# Mutations in a nanobody modelled against a Cellulomonas DUF1905 domain-containing protein

The nanobody covers a surface of the Cellulomonas DUF1905 domain-containing protein made of strands, glycine-rich loops and the edges of helices. All structures and effects on binding described here come from computation, not from experiment.

Target sequence: MRYSTTILATGGTTTGIPVPEEVLTALGAGGRPKVVVTIGTFVYRTSVGHRGGLALLPLSAERRAASGLAAGDDIEVELELDGPI

Starting nanobody: QVQLVESGGGLVQAGGSLRLSCAASGFTYSPSAMYWYRQAPGKEREWVAAIILGLGYTRYADSVKGRFTISRDNAKNTVYLQMNSLKPEDTAVYYCNVLAREGRDEYGDYWGQGTQVTVSA

The two are predicted to dock like this:
């Protein structure tokens, strides 16, 4: 699944990447799937979380430092279900 | 510095309507999302609605879906909550919330003072 979005601040030193309801539905694995996230050449694994009624991919300070991403950045995301681990 | 000011609360009869506003100012970086929460006496604060400002993406709590609409002023960091078909159980203090970037890796969690909405039977 490929979509464009904006990185959001989620409090303190944390950020999140929105997952629209239509993207969650298309993944077909419920509201909190484990996923592989690709943004350009940067790749990481996480579970979909929820805050303020939004489904969000956590993006830690360490991952921001490694990728150069920040809250407010407009990005294109490729999202795939992670395996059963 | 950063200020969130809610307005538009008041007393209204069941079935009536109110429009809340949240004006946001003083940000170094424009916020990307804004939220409405509410808290009734003796209850925990609950999420009501969210908007991602650049995308126009909106979400609503099930209890208000179809009755409440969150929207934004295109020219400023102001959001509205249009509340229709109000019920006594909508009685609460309504808060706007913004999570905003302040620096390279600094983010703030900001809340307004709240505005009272009272819905009489």
């Amino acid at each position: 699944m490929r979509y464009s979005t904006t990185i959001l601040a989620t409090g303190g030193t944390t950020t999140g990447i929105p997952v629209p309801e239509e993207v969650l539905t298309a993944l077909g694995a419920g509201g909190r799937p484990k996923v592989v996230v690709t943004i350009g050449t940067f790749v990481y694994r996480t579970s979909v979380g929820h805050r303020g009624g939004l489904a969000l991919l956590p993006l830690s300070a360490e991952r921001r430092a490694a990728s150069g991403l920040a809250a407010g950045d407009d990005i294109e995301v490729e999202l795939e279900l992670d395996g059963p681990i | 510095q950063v200020q969130l000011v809610e307005s538009g609360g008041g007393l209204v009869q069941a079935g009536g309507s109110l429009r809340l506003s949240c004006a946001a100012s003083g940000f170094t970086y424009s916020p990307s999302a804004m939220y409405w929460y509410r808290q009734a006496p003796g209850k925990e604060r609950e999420w009501v609605a969210a908007i991602i400002l650049g995308l126009g993406y909106t979400r609503y709590a099930d209890s208000v879906k179809g009755r409440f609409t969150i929207s934004r002023d295109n020219a400023k960091n102001t959001v509205y909550l249009q509340m229709n078909s109000l019920k006594p159980e909508d009685t609460a203090v309504y808060y706007c919330n913004v999570l905003a970037r302040e620096g390279r890796d600094e983010y703030g969690d900001y809340w307004g003072q709240g505005t009272q909405v009272t819905v009489s039977a």

Residues are numbered sequentially along each chain, not by an antibody scheme. In the starting model, CDR1, CDR2 and framework residue Trp47 gather around target Leu8, Pro18, Pro20, Glu21 and Gly52–Leu54. CDR3 lies along target Ala9–Thr15 and forms salt bridges with target Arg51 and Arg64. Each variant is built from, and compared with, the best design so far, called the working design.

## S32L and Y57R

Together, S32L and Y57R are predicted to destabilize the complex severely. Beforehand, CDR1 Ser32 only grazes target Thr6–Leu8 and Gly72, while CDR2 Tyr57 rests on target Pro20 and Leu54 and hydrogen-bonds to the Glu21 backbone. The variant has no reliable pose, so its contacts are unknown. Replacing the ring with a flexible, charged chain may cost that packing, but the mutations cannot be judged separately.

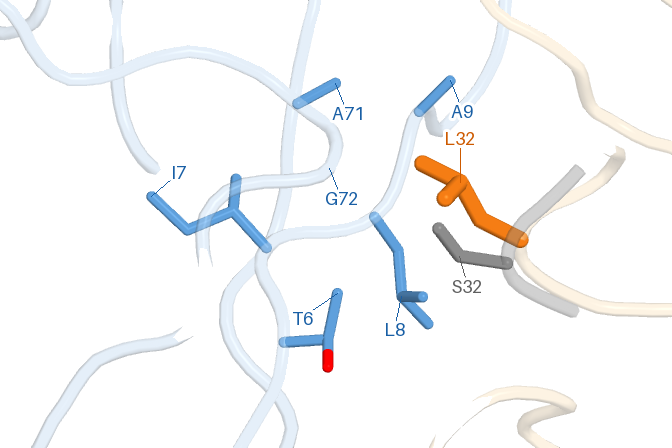
S32L near target Thr6–Ala9, Ala71 and Gly72, with the old side chain gray, the new one orange and target residues blue. The close-ups each come from a single predicted structure, whose polar contacts are dashed; the text follows the consensus of the predictions, so the two can differ.

## A50G and R101G

After A50G and R101G, the modelled interface is much less stable. CDR2 Ala50 normally sits against target Leu54, and CDR3 Arg101 brushes target Ala9, Ala70 and Ala71. The variant cannot be placed with confidence. Two glycines remove side chains and add backbone freedom, either of which could unsettle the binding surface.

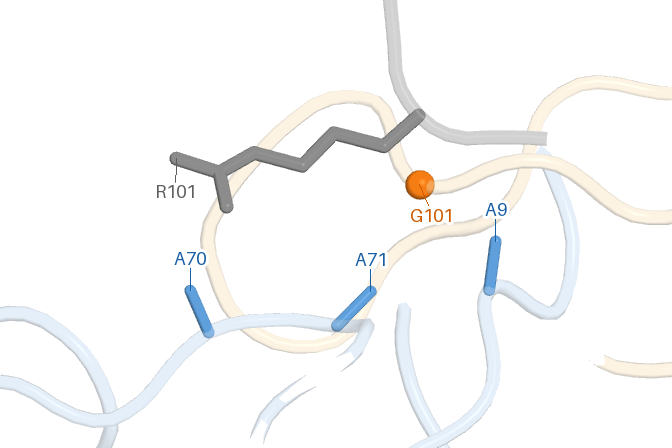
R101G, overlaid on the earlier design's pose, beside target Ala9, Ala70 and Ala71.

## S32E and L55D

The predicted effect of S32E with L55D on affinity is beneficial. Where Ser32 hardly reaches, Glu32 packs against target Thr6, Leu8, Ala71 and Gly72 and hydrogen-bonds to the backbone of Ala9 and Gly72. In CDR2, Asp55 gives up the contact of Leu55 with target Thr5 and finds no steady replacement. Binder Ile52 also loses target Leu8 and Leu54, and binder Tyr107 loses its backbone bond to target Gly12.

The longer glutamate, whose carboxylate suits backbone NH groups, probably outweighs these losses, although it is not tested alone. Both mutations enter the working design.

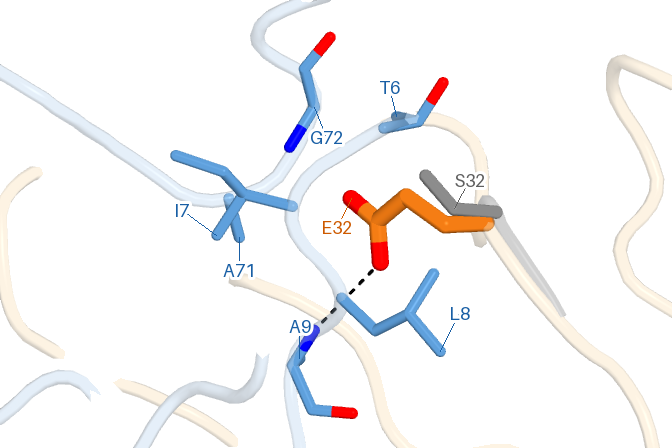
S32E among target Thr6–Ala9, Ala71 and Gly72.

## E32S and I52L

E32S with I52L is a probable impairment, according to the prediction. Ser32 again only skims the target, without the glutamate's hydrogen bonds. In CDR2, Leu52 keeps the contact of Ile52 with target Pro18 and adds Leu8. That extra packing seems not to repay the loss at position 32, though leucine may carry its own cost.

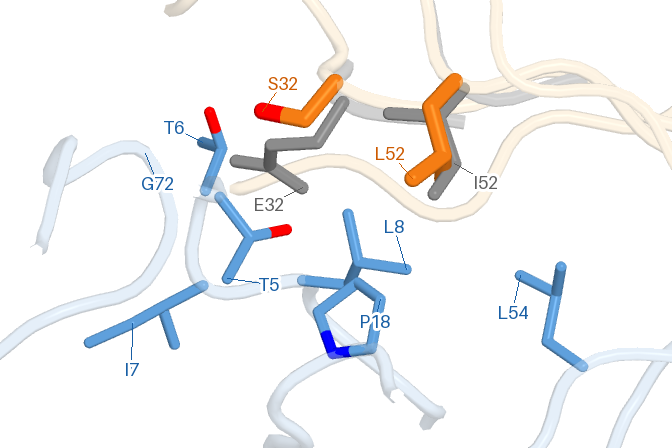
E32S and I52L with target Thr5–Leu8, Pro18, Leu54 and Gly72.

## Y107E

The Y107E variant is expected to bind more loosely than the working design. CDR3 Tyr107 spreads over target Ala9, Gly12, Thr13, Thr15, Arg64 and Ala71 and hydrogen-bonds to Arg64. Glu107 bonds to the backbone of target Thr10–Gly12 but packs only against Ala9 and Gly11. The new polar contacts apparently do not replace the ring's broad coverage.

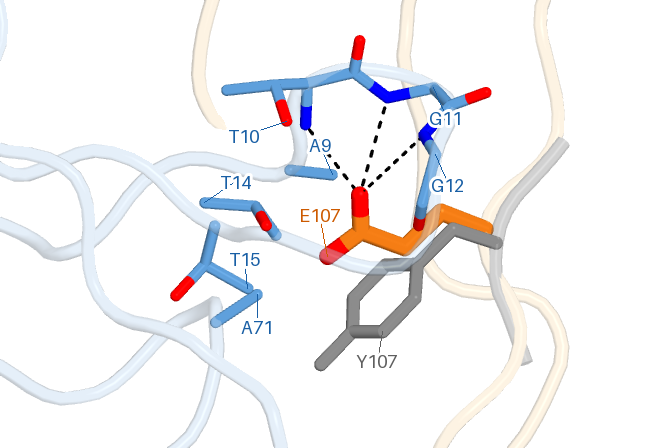
Y107E beside target Ala9–Gly12, Thr14, Thr15 and Ala71.

## R59Q and Y107H

R59Q with Y107H appears to improve predicted binding. In CDR2, Gln59 stays against target Leu54, but it replaces the arginine's salt bridge to Glu21 with a hydrogen bond and drops the bond to the Gly53 backbone. His107 leaves target Arg64 and settles along Ala9 and Gly11–Thr14, bonding to the Thr14 backbone and restoring the backbone-to-backbone bond with Gly12. Binder Leu99 loses target Ala9.

A compact polar ring may suit a loop whose glycines leave the main chain accessible, but neither mutation can take sole credit. Both are carried forward.

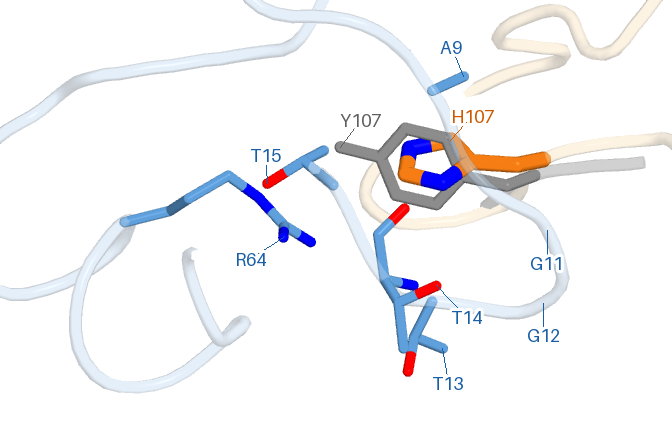
Y107H with target Ala9, Gly11–Thr15 and Arg64.

## I52T

I52T is computed to destabilize the complex. Ile52 packs against target Pro18, whereas Thr52 makes only glancing contact with Pro18 and Leu54. Threonine keeps the branched shape but is shorter and more polar, which probably suits this nonpolar patch less well.

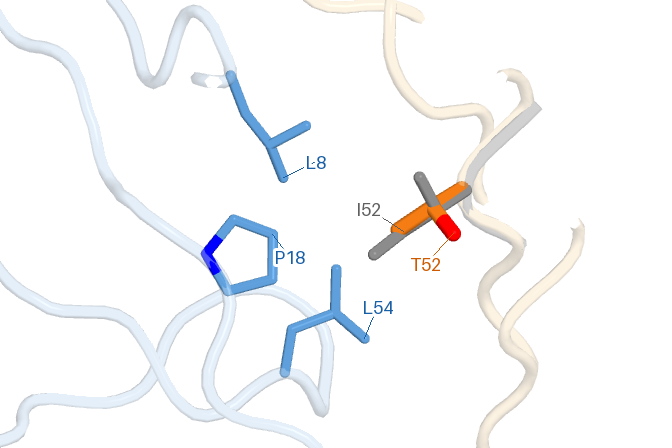
I52T near target Leu8, Pro18 and Leu54.

## L99V

With L99V, the interface is plausibly more stable in the model. CDR3 Leu99 touches target Thr10 and Arg51; Val99 gives up Arg51 and lies against Ala9, Thr10 and Gly11. Binder His107 also gains a hydrogen bond to the target Gly11 backbone. The shorter side chain may let CDR3 sit more closely against the loop. Val99 joins the working design.

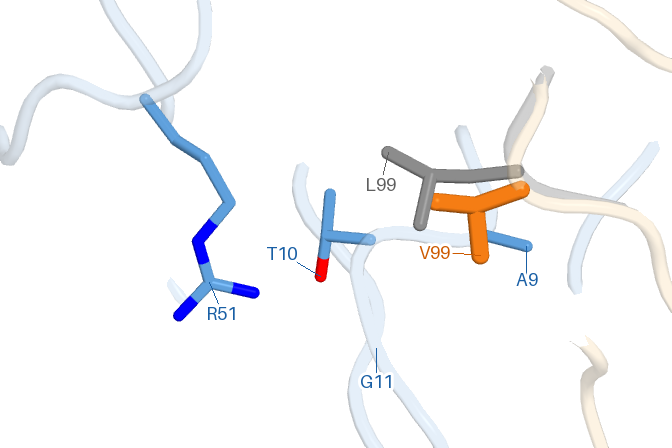
L99V beside target Ala9–Gly11 and Arg51.

## H107K

The expected effect of H107K on affinity is strongly detrimental. Lys107 retains target Ala9, Gly11 and the bond to the Thr14 backbone, but it loses the histidine's packing on Gly12–Thr14 and its bonds to Gly11 and Gly12. Binder Val99 loses target Gly11, and the salt bridge from binder Asp105 to target Arg64 breaks. As with glutamate, a flexible, charged chain seems a poor substitute for a ring.

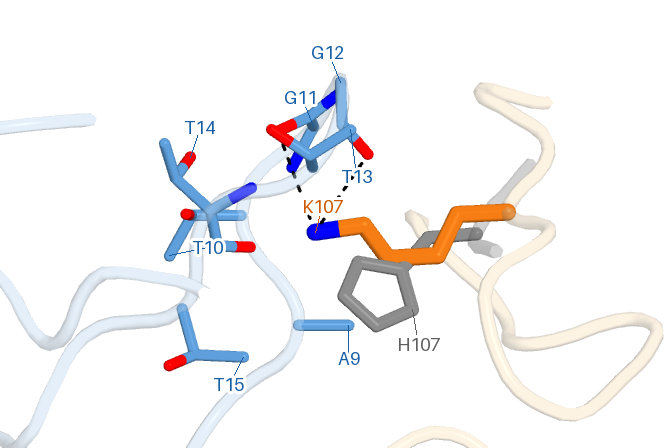
H107K along target Ala9–Thr15.

## I52V and Y57L

The prediction for I52V with Y57L is a probable major impairment. Val52 shifts from target Pro18 to Leu8 and Leu54. Leu57 merely brushes Pro18, losing the tyrosine's packing on Pro20 and Leu54 and its bond to the Glu21 backbone. Leucine has neither a flat face nor a hydroxyl, which makes position 57 the likelier cause, though valine may contribute.

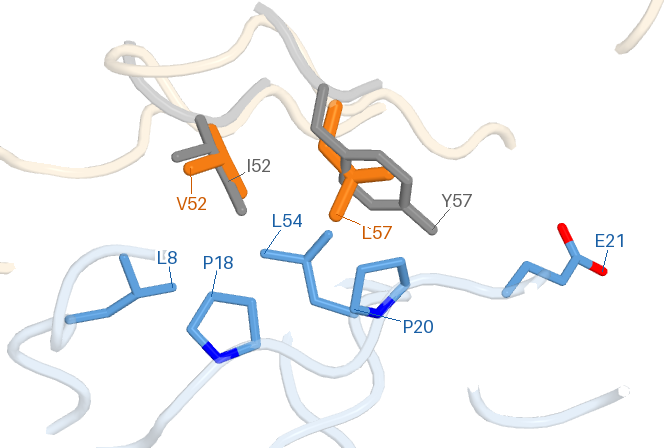
Y57L and I52V with target Leu8, Pro18, Pro20, Glu21 and Leu54.

## Y35L and I52M

The variant carrying Y35L and I52M is predicted to bind far more loosely than the working design. CDR1 Tyr35 ordinarily covers target Gly52 and Leu54, and Ile52 meets target Pro18. No dependable pose emerges for the variant. Both replacements are hydrophobic, so shape may matter as well as nonpolar character, but their individual effects are unresolved.

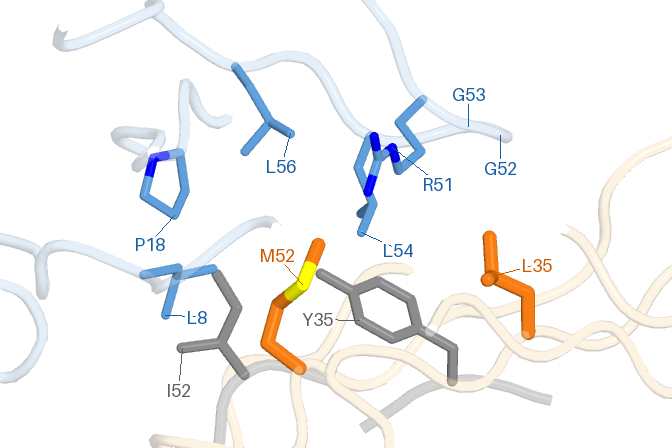
Y35L and I52M near target Leu8, Pro18, Arg51–Leu54 and Leu56.

## Q59R and H107Y

The reversions Q59R and H107Y appear to impair computed binding. Arg59 recovers its salt bridge with target Glu21 and its bond to the Gly53 backbone. Tyr107 regains target Arg64 but lacks the histidine's bonds to the Gly11, Gly12 and Thr14 backbone. Binder Arg101, which in the working design now packs on target Ala71 and bonds to its backbone, loses both contacts. The glutamine and histidine pair is thus favored with Val99 present too, perhaps because the backbone bonds outweigh a salt bridge.

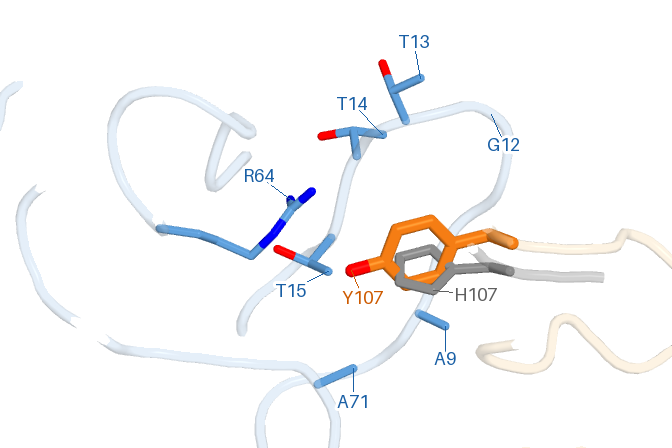
H107Y with target Ala9, Gly12–Thr15, Arg64 and Ala71.

## R101D

R101D is predicted to destabilize the complex markedly. Asp101 loses both of the arginine's contacts with target Ala71 and only grazes Ala9. The losses spread: binder Glu32 leaves target Thr6, Val99 leaves Gly11, and His107 no longer bonds to the Gly11 backbone. Aspartate is short and cannot donate a side-chain hydrogen bond to a backbone carbonyl, so it may leave CDR3 less well anchored.

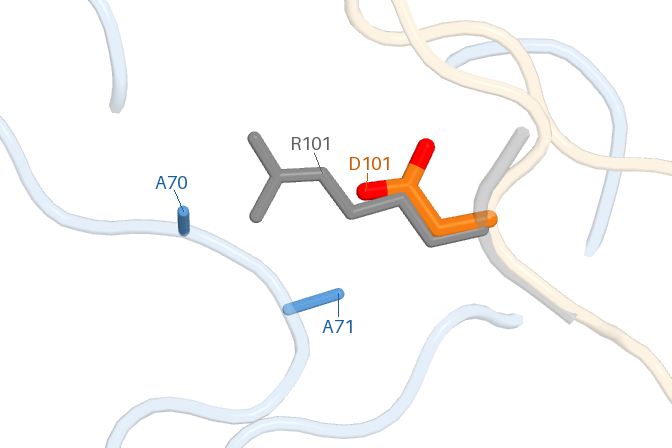
R101D beside target Ala70 and Ala71.

## A33D and A100S

The computed interface after A33D and A100S is far less stable. CDR1 Ala33 normally packs against target Leu8, while CDR3 Ala100 scarcely meets target Ala9. The variant's position on the target is uncertain. Forcing a charge against leucine is a plausible cause, although an effect of the serine cannot be excluded.

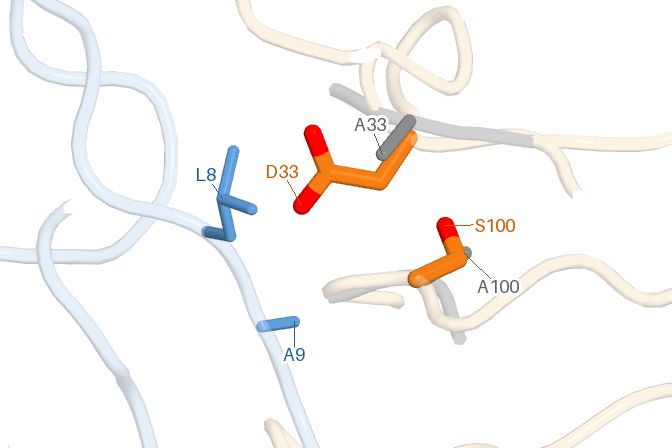
A33D and A100S, overlaid on the earlier design's pose, beside target Leu8 and Ala9.

## Y57D

The modelled effect of Y57D on affinity is highly detrimental. Asp57 makes no lasting contact, forfeiting the tyrosine's hold on target Pro20, Glu21 and Leu54. It is probably too short to cover the patch, and its charge may be unwelcome near Glu21. This single mutation supports the inference from the arginine and leucine variants that tyrosine matters here.

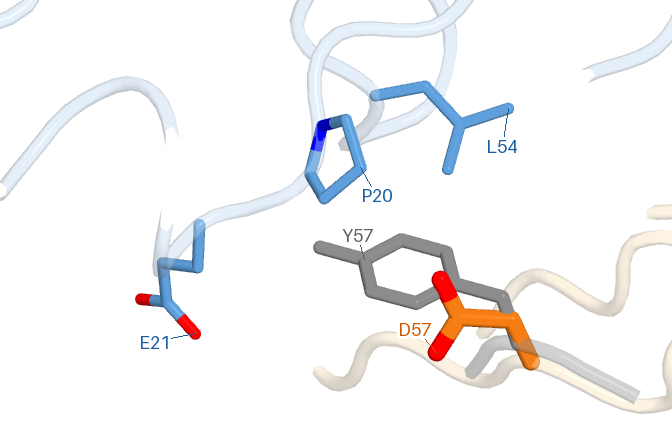
Y57D near target Pro20, Glu21 and Leu54.

## A100V

A100V is a probable wash for predicted binding. Like alanine, Val100 only brushes target Ala9, so the added bulk seems to find little to engage. The working design keeps Ala100.

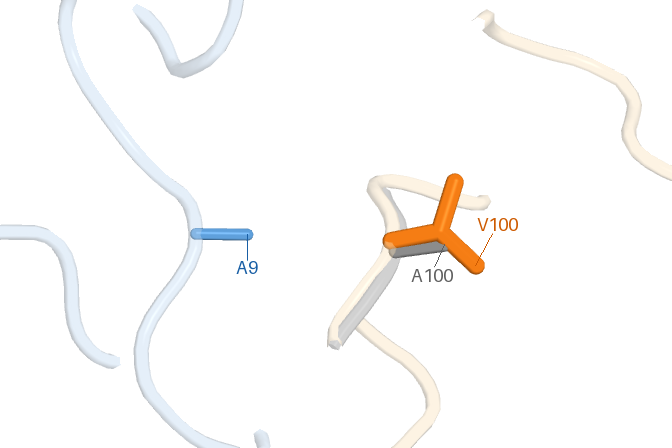
A100V beside target Ala9.

## The resulting design

The best design carries S32E, L55D, R59Q, L99V and Y107H. Its interface is modelled with confidence, and it is predicted to bind much better than the starting nanobody.

Final sequence: QVQLVESGGGLVQAGGSLRLSCAASGFTYSPEAMYWYRQAPGKEREWVAAIILGDGYTQYADSVKGRFTISRDNAKNTVYLQMNSLKPEDTAVYYCNVVAREGRDEHGDYWGQGTQVTVSA

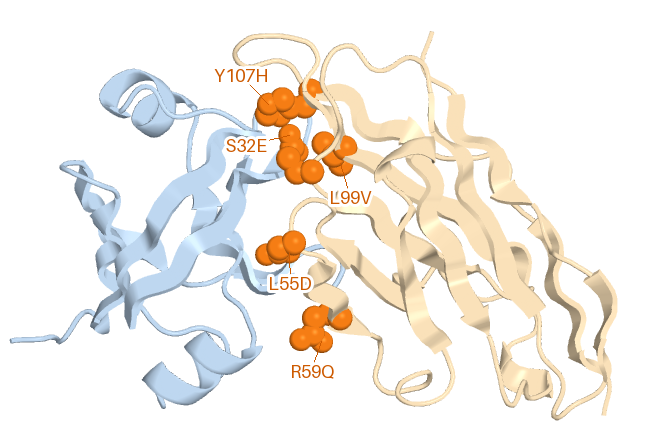
The whole final complex, with the target pale blue, the binder pale orange and side chains that differ from the start as orange spheres.

## What the predictions favor on this target

The predictions favor side chains that reach the target's exposed backbone. Along target Ala9–Thr14, this means a compact polar ring, His107, supported by a short nonpolar Val99. Long polar side chains suit the neighboring site, with Glu32 bonding to target Ala9 and Gly72, and Arg101 to Ala71. Binder Asp105 pairs with target Arg64. Neutral Gln59 suffices at target Glu21, though it is tested only alongside His107, just as Asp55 is introduced only alongside Glu32.

Around target Pro18, Pro20 and Leu54, the models favor aromatic Tyr57 and nonpolar Ile52. Binder Tyr35, Trp47 and Ala50 cover target Gly52–Leu54, and Ala33 meets Leu8, but their individual importance is not established. Position 100 accepts alanine or valine.

Single mutations argue against aspartate at 57 or 101, lysine or glutamate at 107, and threonine at 52. Paired mutations also suggest avoiding a charge at 33, glycines at 50 and 101, and loss of the ring at 35.